Engineer: The target is large ribosomal subunit protein bL27c, or possibly one domain of it: MAHKKGSGSTKNGRDSRSKRLGIKKYGGQTVKSGNIIIRQRGMKFKAGLNTKSGKDDTLFATANGIVFFKKRKNKPTTVDIILS

The starting binder is a nanobody: QVQLVESGGGLVQAGGSLRLSCAASGRTSSILLMGWFRQAQGKEREFVATIILIGSVAYYTNSVKGRFTISRDDATNTVYLQMNSLKPEDTAIYYCAAATGDFDIDLEDAEEYDYWGQGTQVTVSS

This is the structural model for those sequences.
């Protein structure tokens, strides 16, 4: 008899905030000062050139420009805003 | 589809200067980064400097900061490496490299670079 996928999964009622977490501006996108780039819990991404982190670890642009995700070996990715 | 041609290598005494050039041709519109790697005899290829073309933002390995300057000609897809205060340990084959792709990259990792020049020898004598 049946292989069962009758396992109901309980949805977390608060997971709508986690669905909104993450990258809001991707590499190559144009941003303005004050734009949110990443909503995160903890510093998975680090602020770099022309970015700052807020109290909740949100990264936001401090200048107008283009988003660049600078990867580094064995270190968190740094987010830079490239003035163009 | 992209060709890179280096020039400007040669022999120079310690403390001297050289300027390397790298001209890109072909389908250059997608190039994100252009930069320089070097390989000394018996050693692995190492990152020297790179520039993000759209904003002309430069990045350097620590051992060349303050001595080397990477720049670009806004009118062409040509980058330059001005090398000042040269030391014998700067002796290597210098390779121009170009990366296409996303603004989500390890700019110091040679595996990220899609196109390579044939290299130009720089020899710094004491």
């Amino acid at each position: 008899m049946a292989h069962k996928k009758g396992s109901g999964s309980t949805k977390n009622g608060r997971d709508s905030r986690s669905k909104r977490l993450g990258i809001k501006k991707y590499g190559g996108q144009t941003v303005k000062s004050g734009n949110i780039i990443i909503r995160q819990r903890g510093m998975k991404f680090k602020a770099g050139l022309n970015t700052k982190s807020g109290k909740d670890d949100t990264l936001f642009a401090t200048a107008n420009g283009i988003v660049f995700f600078k990867k580094r070996k064995n270190k968190p990715t740094t987010v830079d805003i490239i003035l163009s | 589809q992209v060709q890179l041609v280096e020039s400007g290598g040669g022999l120079v005494q310690a403390g001297g200067s050289l300027r390397l050039s790298c001209a890109a041709s072909g389908r250059t519109s997608s190039i994100l980064l252009m930069g320089w790697f070097r390989q000394a005899q018996g050693k692995e290829r190492e990152f020297v400097a790179t520039i993000i073309l759209i904003g002309s933002v430069a990045y350097y390995t620590n051992s060349v900061k303050g001595r080397f300057t990477i720049s670009r000609d806004d009118a062409t897809n040509t980058v330059y490496l001005q090398m000042n205060s040269l030391k014998p340990e700067d002796t290597a084959i210098y390779y121009c490299a170009a990366a296409t792709g996303d603004f989500d990259i390890d700019l110091e990792d040679a595996e990220e670079y899609d196109y390579w020049g044939q290299g130009t020898q720089v020899t710094v004598s004491s």

How does it sit?

Analyst: All structures and binding effects here are computed, not measured. Numbering is sequential along each chain, with no antibody scheme.

In the binder's CDR3, Phe103 and Ile105 form backbone hydrogen bonds along a target strand and join Leu107 around target Phe68. From CDR2, Ile52 touches target Phe68 and Ile82, Ile54 meets target Ile66, Val57 meets target Ile82, and Tyr59 lies against target Lys70.

Engineer: Binder Glu108 has no stable contact. What does Glu108Asp do?

Analyst: Computed binding goes down. Asp108 reaches target Arg72 and hydrogen-bonds to the Lys73 backbone. Binder Leu107 gains contacts with that loop but leaves target Phe68, which binder Leu32 now touches. The trade may be unfavorable.

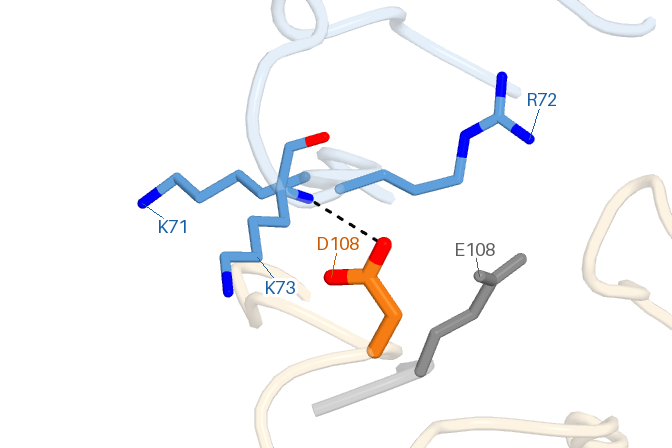
Glu108Asp, with the old side chain gray, the new one orange, and target Lys71, Arg72 and Lys73 blue. Only one of the repeated predictions is pictured each time, with dashes for its possible hydrogen bonds; only those that persist from model to model count as bonds in the text.

Engineer: Binder Tyr59 also hydrogen-bonds to target Asp80, and binder Asp109 grazes target Lys73. What about Tyr59Leu/Asp109Glu?

Analyst: The pair lowers computed binding. Leu59 touches target Lys70 and Arg72 but loses the hydrogen bond, while Glu109 forms a salt bridge with target Lys73. Losing the aromatic side chain may outweigh the gains.

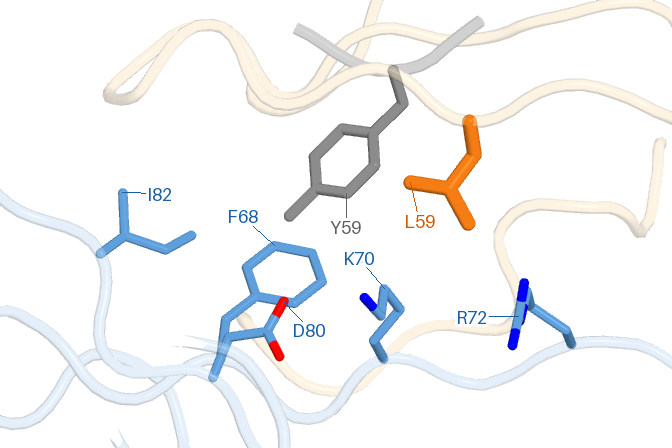
Tyr59Leu beside target Lys70, Arg72 and Asp80.

Engineer: Binder Phe103 covers target Gly27, Gly28, Ile66 and Phe68, and binder Ile105 also touches that Phe68. How does Phe103Thr/Ile105Tyr fare?

Analyst: Computed binding falls sharply, and the mutant cannot be placed reliably. Shrinking one central side chain while enlarging another may spoil the fit, though neither edit is isolated.

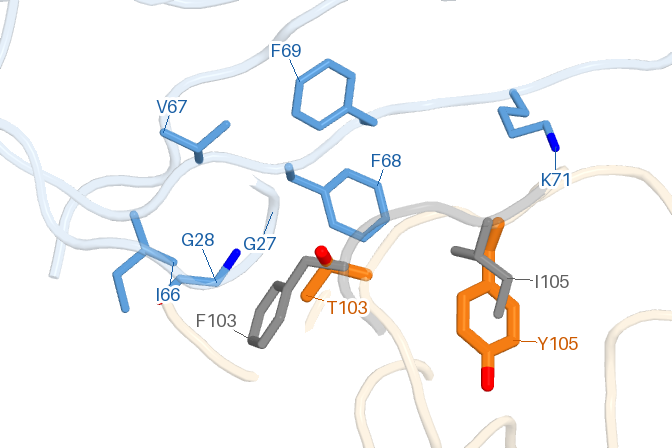
Phe103Thr/Ile105Tyr with target Gly27, Gly28, Ile66, Phe68 and Phe69.

Engineer: In CDR1, Leu32 only brushes target Phe68. And Leu32His?

Analyst: Computed binding drops. His32 makes no lasting contact, so even this marginal position may prefer a nonpolar side chain.

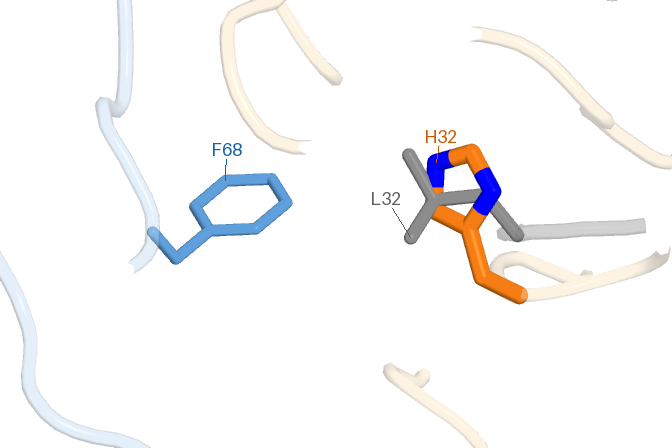
Leu32His near target Phe68.

Engineer: Binder Asp104 touches target Phe69 and forms a salt bridge with target Lys71. What follows from Asp104Ile?

Analyst: A large drop in computed binding, with no dependable pose. A bulky, wholly nonpolar side chain may be poorly suited here.

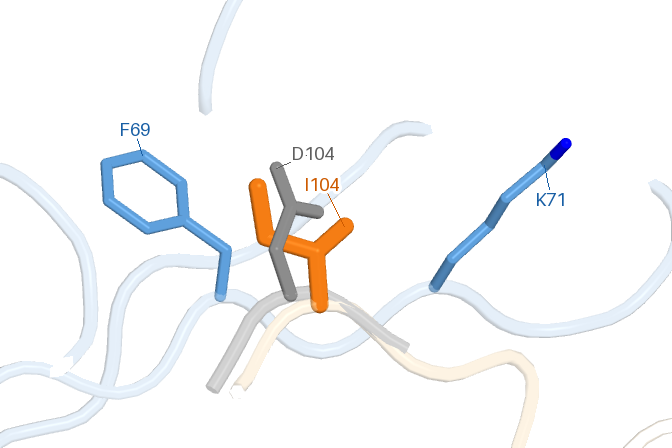
Asp104Ile beside target Phe69 and Lys71.

Engineer: Tyr59Arg/Leu107Phe changes both binder residues resting on target Lys70. What happens?

Analyst: Computed binding goes far down, and the placement is uncertain. Charge repulsion from arginine or crowding from phenylalanine could be responsible.

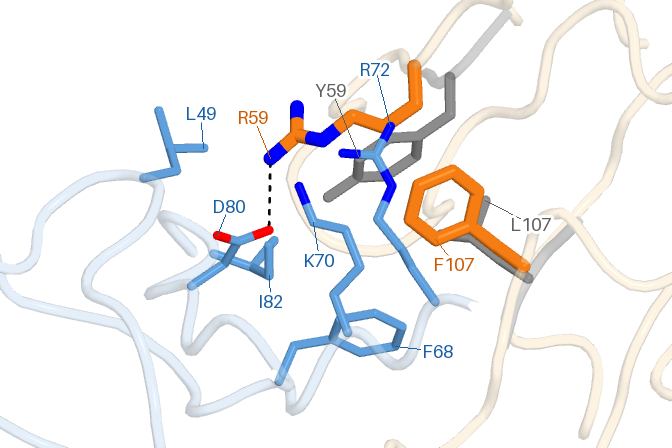
Tyr59Arg/Leu107Phe with target Phe68, Lys70, Arg72 and Asp80.

Engineer: And Asp109Glu alone, where the binder grazes target Lys73?

Analyst: Computed binding is essentially unchanged, and the contact stays faint. That points to Tyr59Leu as the likely cost in the earlier pair.

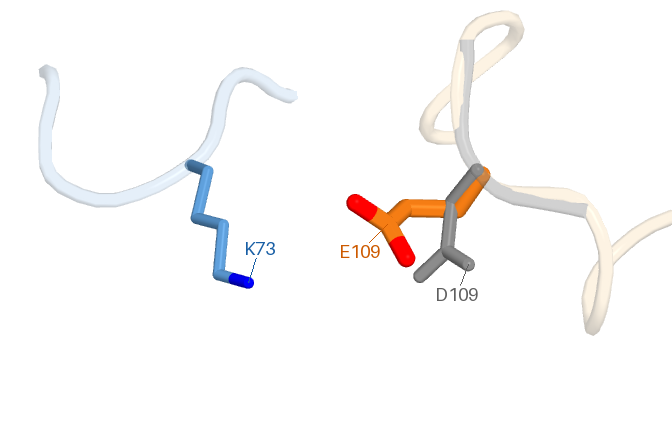
Asp109Glu near target Lys73.

Engineer: What about Tyr59Lys/Phe103Arg, replacing the rings against target Lys70 and the Gly27–Gly28 patch?

Analyst: It sends computed binding steeply down, leaving no trustworthy pose. Positive charge probably suits neither a lysine neighbor nor a largely nonpolar patch, but the effects cannot be separated.

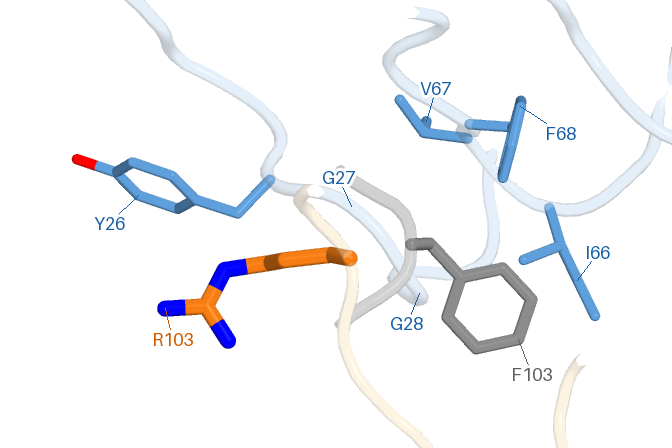
Phe103Arg, laid onto the earlier design's pose, with target Gly27, Gly28, Ile66 and Phe68.

Engineer: Binder Asp106 leans on target Lys71. What does Asp106Gln give?

Analyst: Lower computed binding. Gln106 adds contact with target Arg72 and a hydrogen bond to its backbone, but binder Leu107 again leaves target Phe68. That nonpolar contact may be worth more.

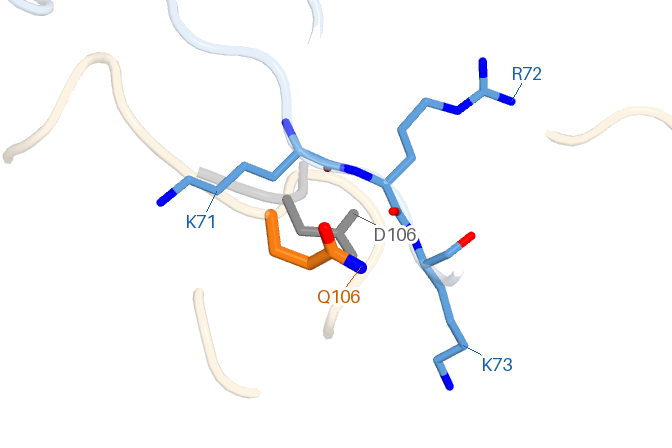
Asp106Gln with target Lys71, Arg72 and Lys73.

Engineer: How about Phe103Met, on the target patch of Gly27, Gly28, Ile66 and Phe68?

Analyst: Computed binding holds about level. Met103 loses target Ile66 but keeps the other contacts, suggesting that a long hydrophobic chain can replace the ring. The starting design remains the running best.

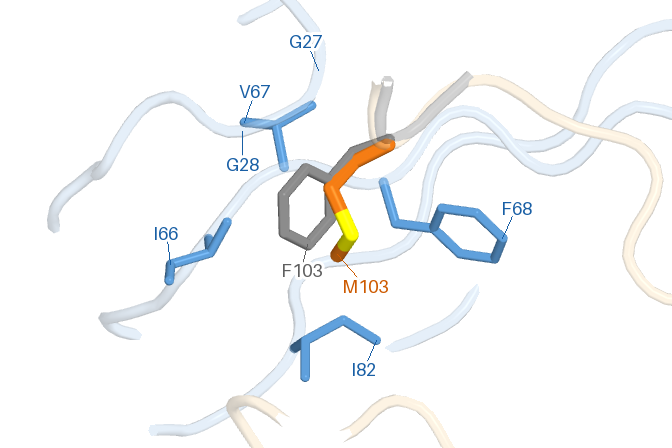
Phe103Met with target Gly27, Gly28, Ile66 and Phe68.

Engineer: And Asp104Thr, at the salt bridge to target Lys71?

Analyst: Computed binding goes up, and this mutant becomes the running best. Thr104 touches target Phe69 and Lys71 without the salt bridge. Its branched shape may favor strand pairing, but isoleucine is branched too, so threonine's smaller size or hydroxyl probably matters.

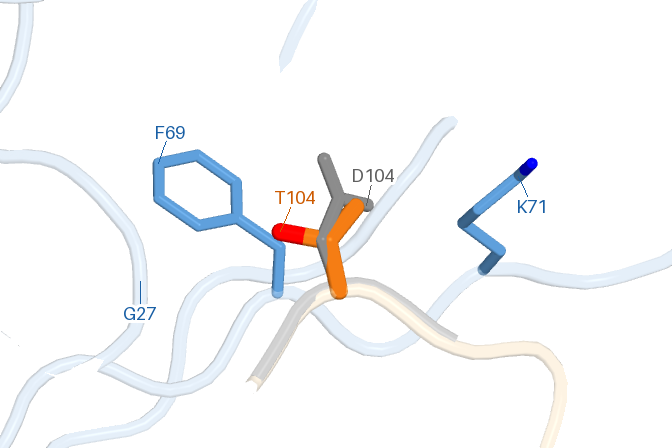
Asp104Thr with target Gly27, Phe69 and Lys71.

Engineer: With Thr104 carried forward, what does Leu107Ile do where leucine meets target Phe68 and Lys70?

Analyst: It leaves computed binding about the same. Ile107 keeps both contacts, as a similarly sized hydrophobic residue might.

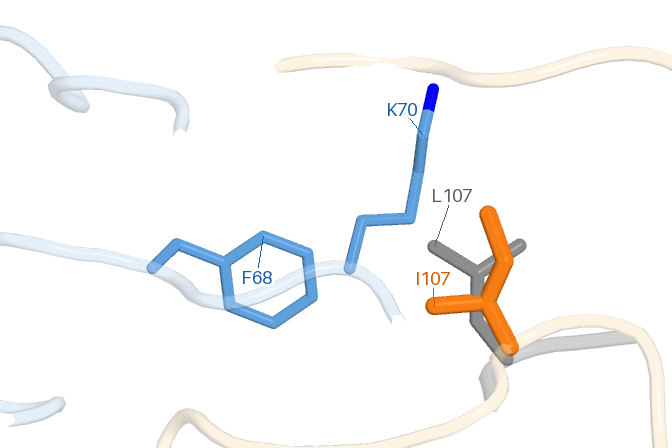
Leu107Ile beside target Phe68 and Lys70.

Engineer: What about Tyr59Arg without a partner edit, at the contact with target Lys70 and Asp80?

Analyst: Computed binding plunges, and no reliable pose emerges. Repulsion from target Lys70 and loss of the ring are plausible causes. This edit could alone account for the Tyr59Arg/Leu107Phe result.

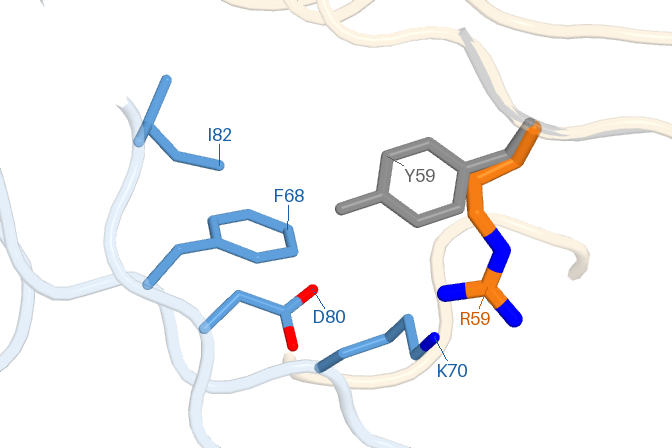
Tyr59Arg, laid onto the earlier design's pose, with target Phe68, Lys70, Asp80 and Ile82.

Engineer: Binder Ile105 touches target Phe68 and pairs with the backbone of target Phe69 and Lys71. And Ile105Val?

Analyst: There is no real change in computed binding. Val105 preserves all those contacts, so the extra carbon seems dispensable.

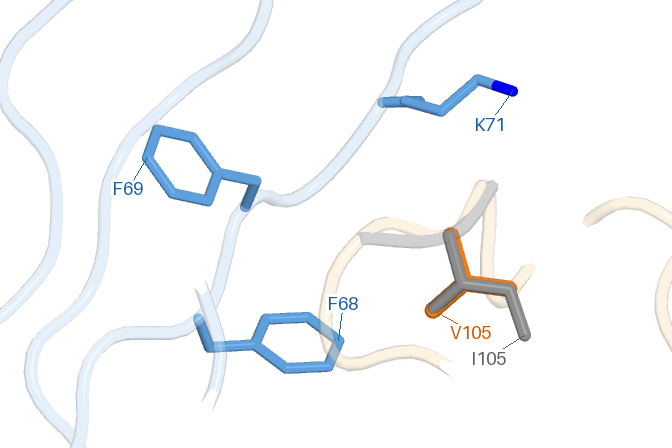
Ile105Val with target Phe68, Phe69 and Lys71.

Engineer: Leu107Ile/Glu108Asp changes the leucine on target Phe68 and Lys70 and its unengaged neighbor. How does that compare with the running best?

Analyst: Computed binding is far lower. Ile107 keeps both contacts, Asp108 skims target Arg72 and Lys73, and binder Val57 gains target Leu49. These contacts do not explain the drop.

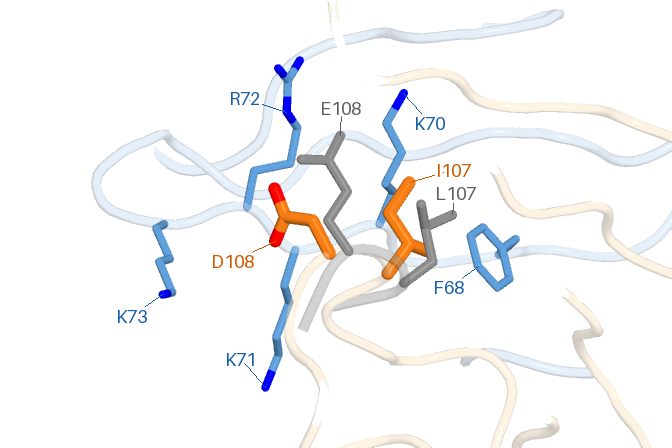
Leu107Ile/Glu108Asp with target Phe68, Lys70, Arg72 and Lys73.

Engineer: What if the running best takes only Glu108Asp, at that unengaged position?

Analyst: Computed binding goes down, though less than with the pair. Asp108 finds no steady partner, and binder Leu107 stays on target Phe68, so the contact loss seen earlier cannot be the general explanation. Aspartate may instead alter the loop's preferred shape.

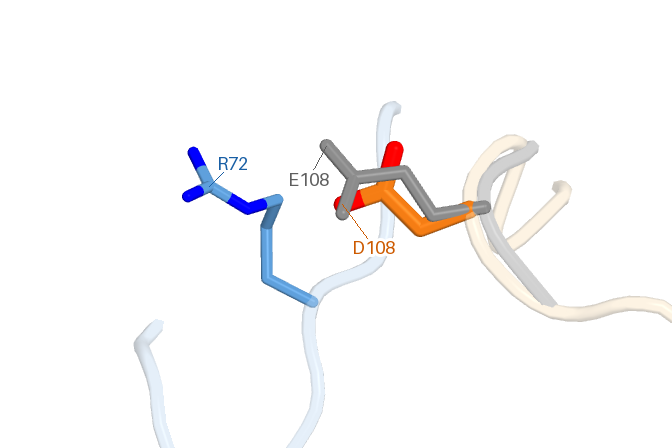
Glu108Asp near target Arg72.

Engineer: And Tyr59Phe/Phe103Trp, changing the ring at target Lys70 and Asp80 and the ring over the target's glycine patch?

Analyst: Computed binding rises, making this the running best. Phe59 keeps target Lys70 but loses the hydrogen bond to target Asp80. Trp103 retains the old contacts and adds target Ile82, while binder Ile54 leaves target Ile66. The broader ring may cover the patch better, but neither edit can be credited alone.

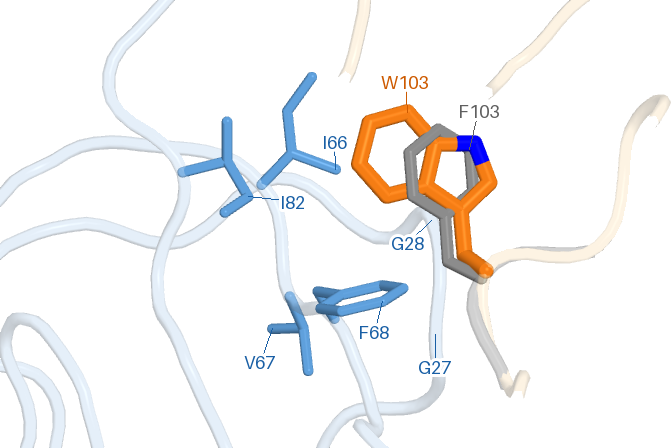
Phe103Trp with target Gly27, Gly28, Ile66, Phe68 and Ile82.

Engineer: Which design is best overall?

Analyst: The one carrying Tyr59Phe/Phe103Trp/Asp104Thr: QVQLVESGGGLVQAGGSLRLSCAASGRTSSILLMGWFRQAQGKEREFVATIILIGSVAFYTNSVKGRFTISRDDATNTVYLQMNSLKPEDTAIYYCAAATGDWTIDLEDAEEYDYWGQGTQVTVSS

Its computed binding is far above the start's. The interface is predicted with moderate confidence and also includes a salt bridge from binder Glu112 to target Lys71.

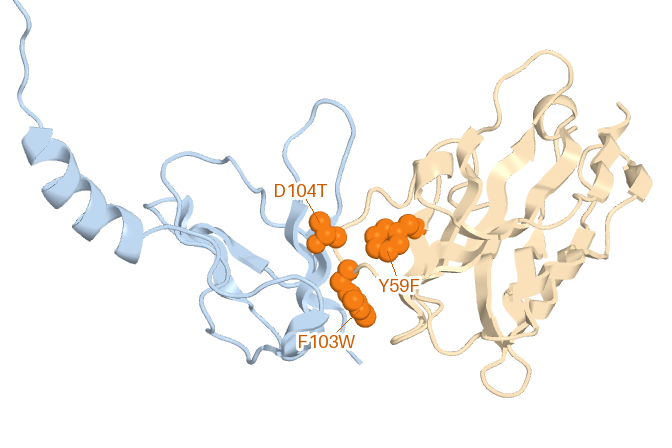
The final complex, with the target pale blue, the binder pale orange, and side chains that differ from the start as orange spheres.

Engineer: So what does this target want from a binder?

Analyst: The predictions favor a CDR3 backbone paired with target Phe69 and Lys71, with hydrophobic side chains around target Phe68 and Ile82. On the binder, that means a large hydrophobic residue at 103, threonine at 104, isoleucine or valine at 105, leucine or isoleucine at 107, and an uncharged aromatic ring at 59. Binder Ile52 and Val57 add nonpolar contacts, though alternatives there are untested.

They disfavor positive charge at 59, isoleucine at 104, histidine at 32, glutamine at 106 and aspartate at 108. Small polar or charged residues at 103 also look risky, judging only from paired edits. Extra contacts with target Arg72 and Lys73 bring no predicted gain in these mutants.